Client: The target is a bacterial enzyme of the catechol 2,3-dioxygenase-like lactoylglutathione lyase family.

Target sequence: MIDHTGLVVSDFERSKRFYVTALAPIGYAMLAEFPASVTGHTDVAGFGEPPKPDFWISRGTPNQPPIHIAFRVGSRALVEAFYQAAMTAGGRDNGAPGLRPHYHPHYYGAFVLDPDGHNIEAVCHEPG

Starting minibinder: SMNLNIRQLEMLHGFIFIIMPTERTFRALYRHLLDFRARQRSSEEGDPEDLRRVEEMMAETERALAAMQ

Predicted complex (target, then binder):
Amino acid sequence: MIDHTGLVVSDFERSKRFYVTALAPIGYAMLAEFPASVTGHTDVAGFGEPPKPDFWISRGTPNQPPIHIAFRVGSRALVEAFYQAAMTAGGRDNGAPGLRPHYHPHYYGAFVLDPDGHNIEAVCHEPG
Amino acid sequence: SMNLNIRQLEMLHGFIFIIMPTERTFRALYRHLLDFRARQRSSEEGDPEDLRRVEEMMAETERALAAMQ
Repeated sequence: MIDHTGLVVSDFERSKRFYVTALAPIGYAMLAEFPASVTGHTDVAGFGEPPKPDFWISRGTPNQPPIHIAFRVGSRALVEAFYQAAMTAGGRDNGAPGLRPHYHPHYYGAFVLDPDGHNIEAVCHEPG
Repeated sequence: SMNLNIRQLEMLHGFIFIIMPTERTFRALYRHLLDFRARQRSSEEGDPEDLRRVEEMMAETERALAAMQ
């Protein structure tokens, strides 16, 4: 079990808005935001299911190569809601909701690129 | 001026120690912990458990800074 992870973004305000919208359908909220004047280094924001942030974004030179993060969700409907929200938030399509049987028979995933090209996925493993 | 509450201090502490453990970020954290402690000591309604937790985070941060010498 991963306790927390993160990635670096170039336009902090734009990416913050993207993740607030994209992750809301799967129960994630922005739980912490600290500017550079507070951290002593750069702007950061933490997202998670209350009360614990487990996904952080930091302003800087984006990770190269881009980061891939997959959020496991309990239903195919949540995968679809994530995709719709992330696309509405200005993400770029990287794989519409659907089965990926070459992984396993029930693998149902969607992929959207964030503003820096980080590959954000929601995935459900439950039978449809 | 950012008057961080105990929950924000806990989140900042966790972030800095795990993701961004540098002298600059440790010193920034320590200043916020000191500011919180000062506010708690000047308030007759301060939660003693919050003070204890802040002093724990201060001790951890002092050790981290000392280890960077």

All structures and binding effects here are computed predictions, with nothing measured.

What does the binder edit Leu12Ile do?

Consultant: Predicted binding is reduced. Leu12, in helix 1, rests against target Phe34, while isoleucine also reaches Val38 and Thr39. The added contacts don't explain the loss; perhaps branching near the backbone suits this helix less well.

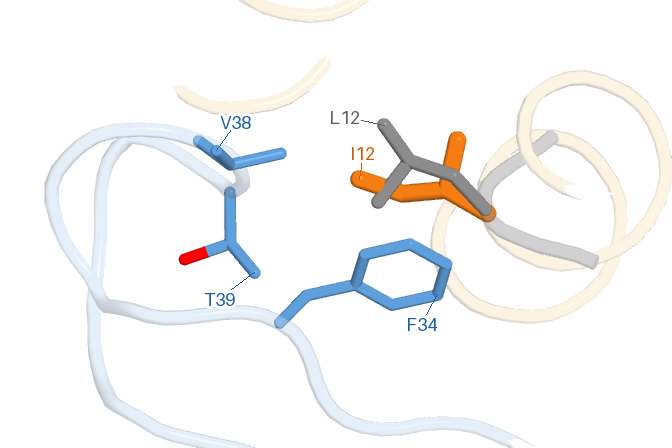
Leu12Ile beside target Phe34, Val38 and Thr39, with the old side chain gray, the new one orange and target residues blue. Only one of the repeated predictions is pictured each time, with dashes for its possible hydrogen bonds; only those that persist from model to model count as bonds in the text.

Client: And His32Asn, in helix 2?

Consultant: It improves predicted binding and becomes the parent. Asparagine keeps histidine's hydrogen bond to the backbone of target Val38 without packing against that residue. Binder Ala28 now meets target Thr39, although contacts with target Phe34, Pro53 and Thr42 are trimmed. The smaller side chain may let helix 2 settle better.

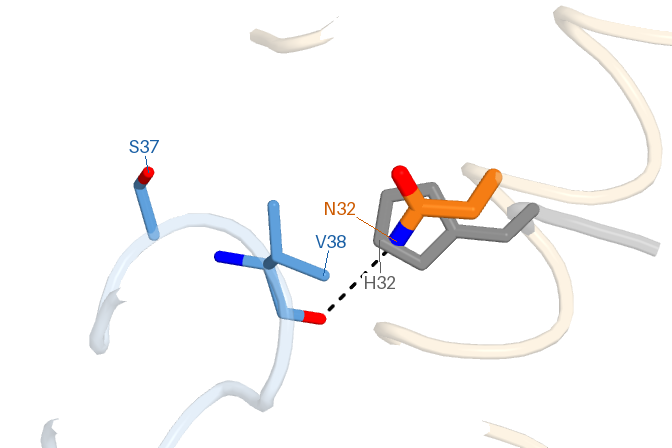
His32Asn beside target Ser37 and Val38.

Client: What about Asn32His + Glu49Asp?

Consultant: Predicted binding is greatly reduced. Histidine again presses against target Val38, and binder Ala28 loses target Thr39. Position 49, in helix 3, has no lasting target contact either way, but its share of the loss can't be separated.

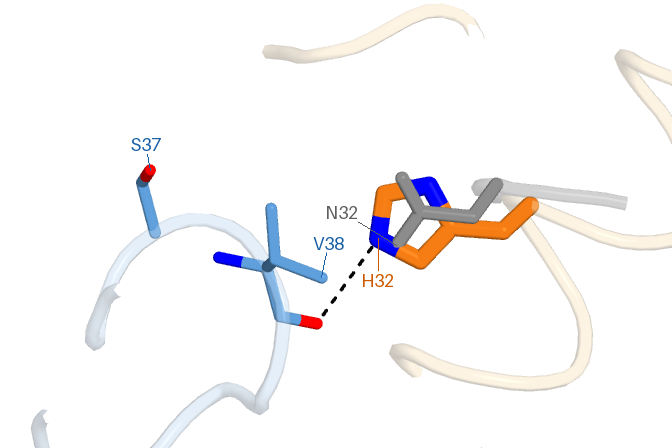
Asn32His beside target Ser37 and Val38.

Client: How does Phe17Met + Ile18Asn + Glu60Arg fare?

Consultant: This variant improves predicted binding, so all three edits carry forward. Only position 18 steadily touches the target, meeting His4 before and after, and a polar amide may suit that imidazole. Binder Met11 also regains target Pro53. No single edit can take the credit.

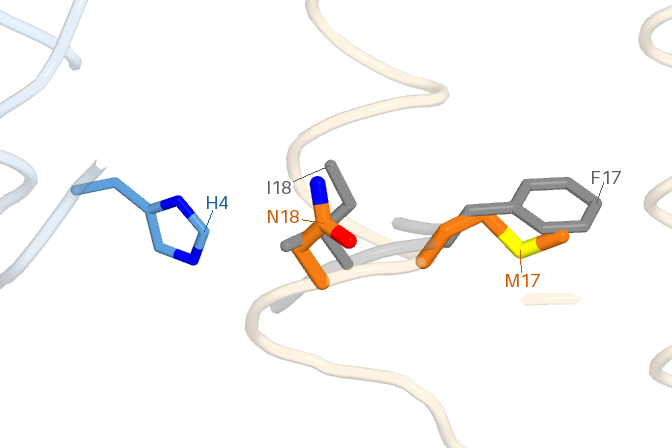
Ile18Asn and Phe17Met with target His4.

Client: And Phe36Tyr?

Consultant: Predicted binding is essentially unchanged, and the parent stays. Neither ring at this helix 2 position makes a lasting target contact, so the added hydroxyl has no evident partner there.

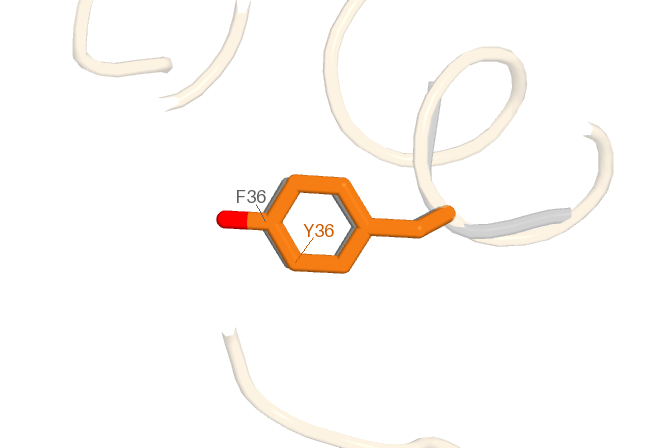
Phe36Tyr, with no target residue near enough to show.

Client: What comes of Leu4Tyr + Arg24His + Ala28Tyr?

Consultant: A large reduction in predicted binding. In the parent, Leu4 lies against target Phe34, Arg24 hydrogen-bonds to the backbone of target Gly40, and Ala28 meets target Thr39. The variant can't be placed reliably, so crowding by the tyrosines or loss of arginine's reach are only possibilities.

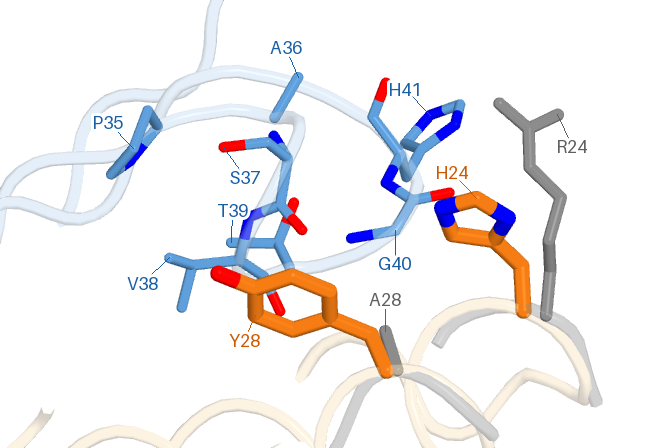
Arg24His and Ala28Tyr laid onto the parent's pose, beside target Pro35 through His41.

Client: And Met2Val + Arg24Tyr + Thr25His?

Consultant: Predicted binding is sharply reduced, with no dependable bound arrangement. The parent's Met2 covers target Pro35 and Val38, its Arg24 bonds to target Gly40, and its Thr25 grazes target Thr39 through His41. Rings may fit that stretch poorly, or valine may be too short.

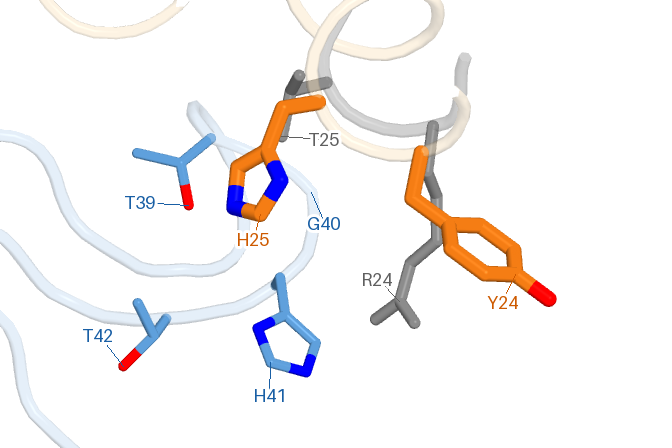
Thr25His and Arg24Tyr near target Thr39, Gly40, His41 and Thr42.

Client: What about Ile19Val + Met20Ser + Asn32Tyr?

Consultant: These greatly reduce predicted binding and leave the binder's placement uncertain. The parent's Ile19 touches target His4 and Trp56, and its Met20 touches target His41. Shortening both could leave gaps, while tyrosine may not reproduce asparagine's bond to target Val38.

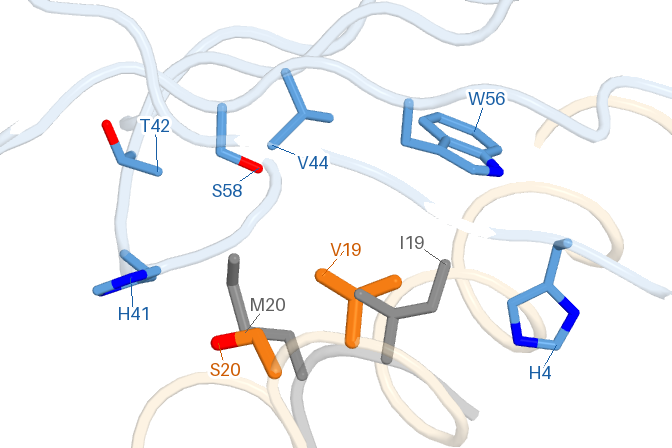
Met20Ser and Ile19Val near target His4, His41 and Trp56.

Client: How does Met2Tyr + Asn32His compare with the parent?

Consultant: Its predicted binding is reduced. Tyrosine keeps methionine's contact with target Val38 but loses Pro35, and histidine adds packing against Val38 to the hydrogen bond. Binder Leu4 leaves target Phe34, while binder Met20 gains target Thr42. Either edit could be responsible.

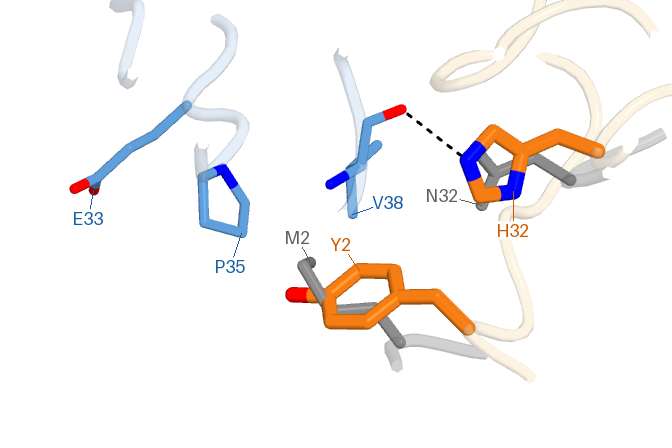
Met2Tyr and Asn32His with target Glu33, Pro35 and Val38.

Client: And Phe15Ser + Asn32Met?

Consultant: Predicted binding is much reduced, and no trustworthy complex emerges. Binder Phe15 sits against Val44 and Trp56 on the target's strands, a hydrophobic surface that small, polar serine would cover poorly. Methionine also lacks asparagine's side-chain donor for target Val38, so both edits may hurt.

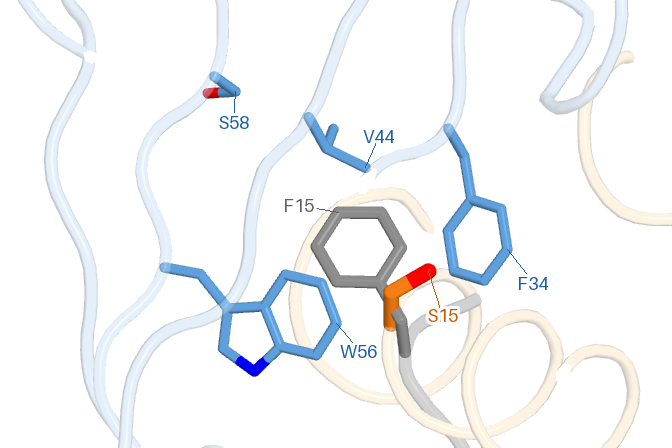
Phe15Ser near target Phe34, Val44, Trp56 and Ser58.

Client: What does Glu45Asp do?

Consultant: It leaves predicted binding about the same and isn't kept. This binder loop position retains its negative charge and has no persistent target contact in either form.

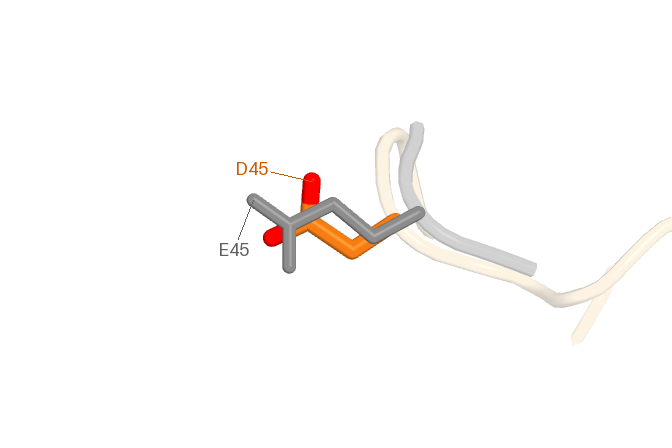
Glu45Asp, with no target residue near enough to show.

Client: And Met11Val + Thr25Tyr?

Consultant: The pair strongly reduces predicted binding, and the new contacts can't be read reliably. The parent's Met11 reaches target Ala32, Phe34 and Pro53, a span probably beyond valine. Tyrosine also adds bulk where threonine only brushes target Thr39 through His41.

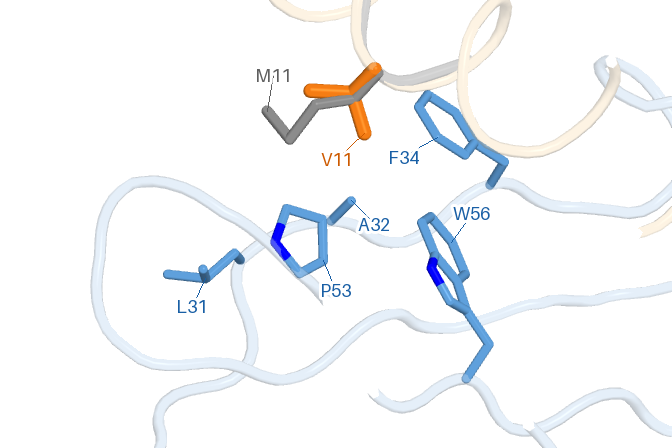
Met11Val near target Leu31, Ala32, Phe34 and Pro53.

Client: What about Asn32His alone?

Consultant: Predicted binding is reduced. Histidine keeps the backbone bond to target Val38 and packs against it, while binder Leu4 loses target Phe34. This isolates the preference for asparagine in the current parent, and suggests that accommodating the ring disturbs packing elsewhere.

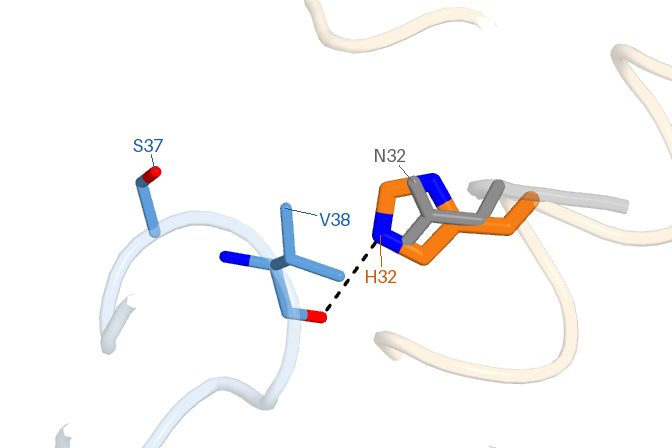
Asn32His next to target Ser37 and Val38.

Client: How does Phe15Leu + Ala28Thr + Leu29Ile fare?

Consultant: Predicted binding is greatly reduced. Leu15 keeps target Trp56 but loses Val44, Thr28 spreads from target Thr39 to Val38 and Gly40, and position 29 still makes no steady contact. Binder Leu12, Ile16 and Met20 gain target Thr39, but binder Asn18 loses target His4 and binder Ile19 loses target Trp56. Extra contact around Thr39 apparently can't replace coverage of the strands.

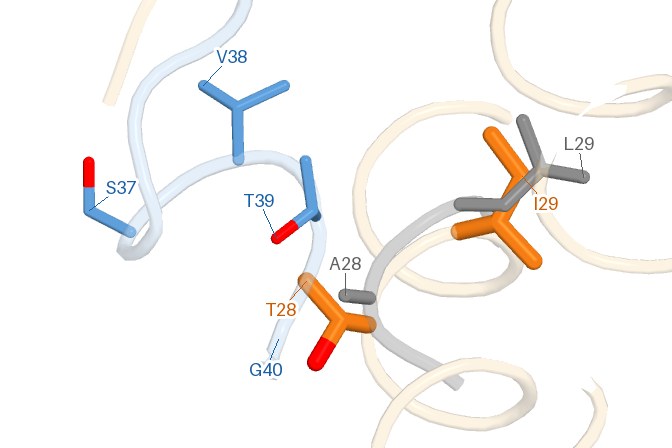
Ala28Thr and Leu29Ile near target Ser37 through Gly40.

Client: And Leu4His + Leu29Lys?

Consultant: There is a steep reduction in predicted binding, with no credible docked position. More polar histidine may be a poor substitute for leucine against target Phe34. Binder Leu29 has no steady target contact, so any effect of lysine might come through the binder's own fold.

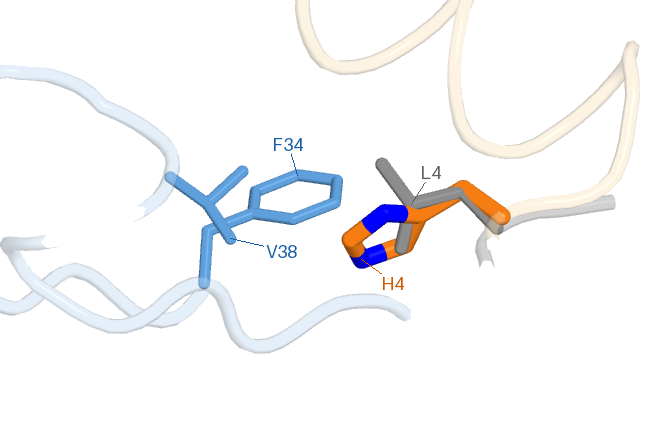
Leu4His near target Phe34 and Val38.

Client: What about Phe15Tyr + Ile16Arg?

Consultant: Predicted binding is heavily reduced, and the binding mode is unresolved. Tyrosine could push a hydroxyl into the hydrophobic contact with target Val44 and Trp56. Arginine brings length and charge where isoleucine only skims target Thr39. Neither explanation is isolated.

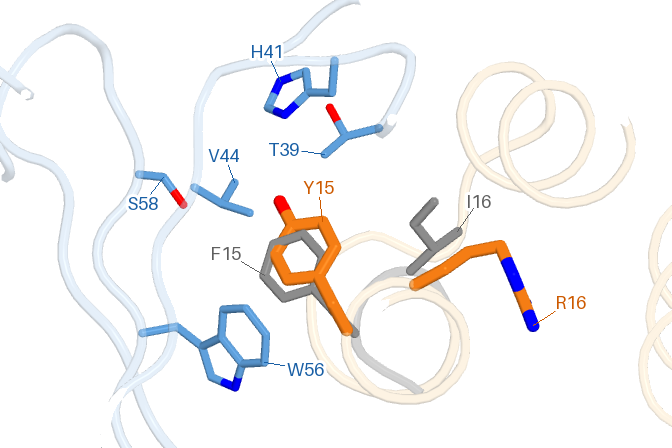
Phe15Tyr and Ile16Arg near target Thr39, His41, Val44 and Trp56.

Client: And Ile19Leu + Phe26Lys?

Consultant: Predicted binding is improved, making this variant the parent. Leu19 keeps target His4 and Trp56 and adds Thr5, while binder Arg24 gains a hydrogen bond to target His41. Position 26 has no lasting target contact before or after. Leucine's shape may fit better, and lysine may suit solvent exposure, but their contributions can't be separated.

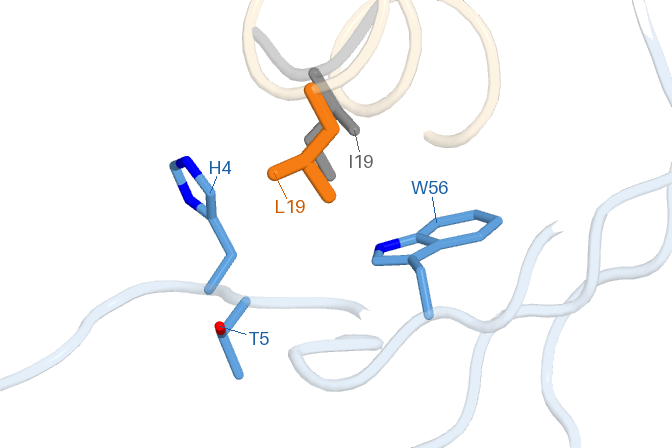
Ile19Leu beside target His4, Thr5 and Trp56.

Client: Which design is best overall?

Consultant: The one carrying Phe17Met + Ile18Asn + Ile19Leu + Phe26Lys + His32Asn + Glu60Arg. Its predicted binding is greatly improved over the start, and its interface is modelled with confidence.

Final sequence: SMNLNIRQLEMLHGFIMNLMPTERTKRALYRNLLDFRARQRSSEEGDPEDLRRVEEMMARTERALAAMQ

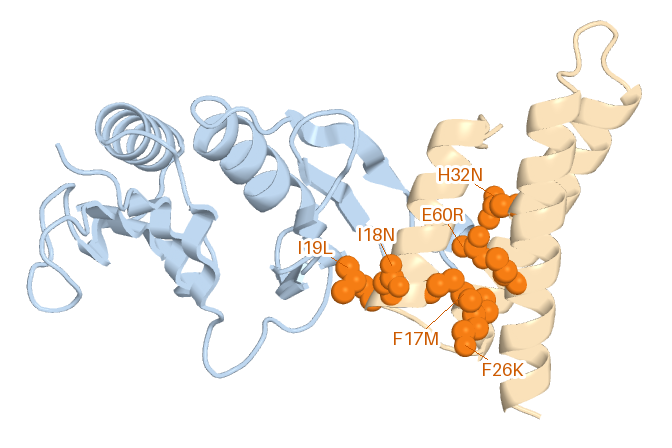
The final complex, with the target pale blue, the binder pale orange and side chains that differ from the start as orange spheres.

Client: What does this target want from a binder?

Consultant: The predictions favor hydrophobic coverage of the target's strands by helix 1. That means an aromatic Phe15 against target Val44 and Trp56, Leu19 against target His4, Thr5 and Trp56, a long Met11 against target Leu31, Ala32 and Pro53, and Leu12 against target Phe34 and Val38. Binder Met2, Leu4 and Met20 extend this packing from loops, while polar Asn18 is accepted beside target His4.

From helix 2, they favor hydrogen bond donors along target Ser37 through His41. Binder Arg31, Asn32 and Arg24 bond to the backbones of target Ser37, Val38 and Gly40 respectively, with Arg24 also reaching target His41 and small Ala28 fitting against target Thr39.

The clearest things to avoid in the binder are histidine at 32 and isoleucine at 12, both of which add contacts yet reduce predicted binding. Shrinking 11, 15 or 19, adding polarity at 4 or 15, and putting rings at 24, 25 or 28 also look unfavorable, though that evidence comes only from combined edits.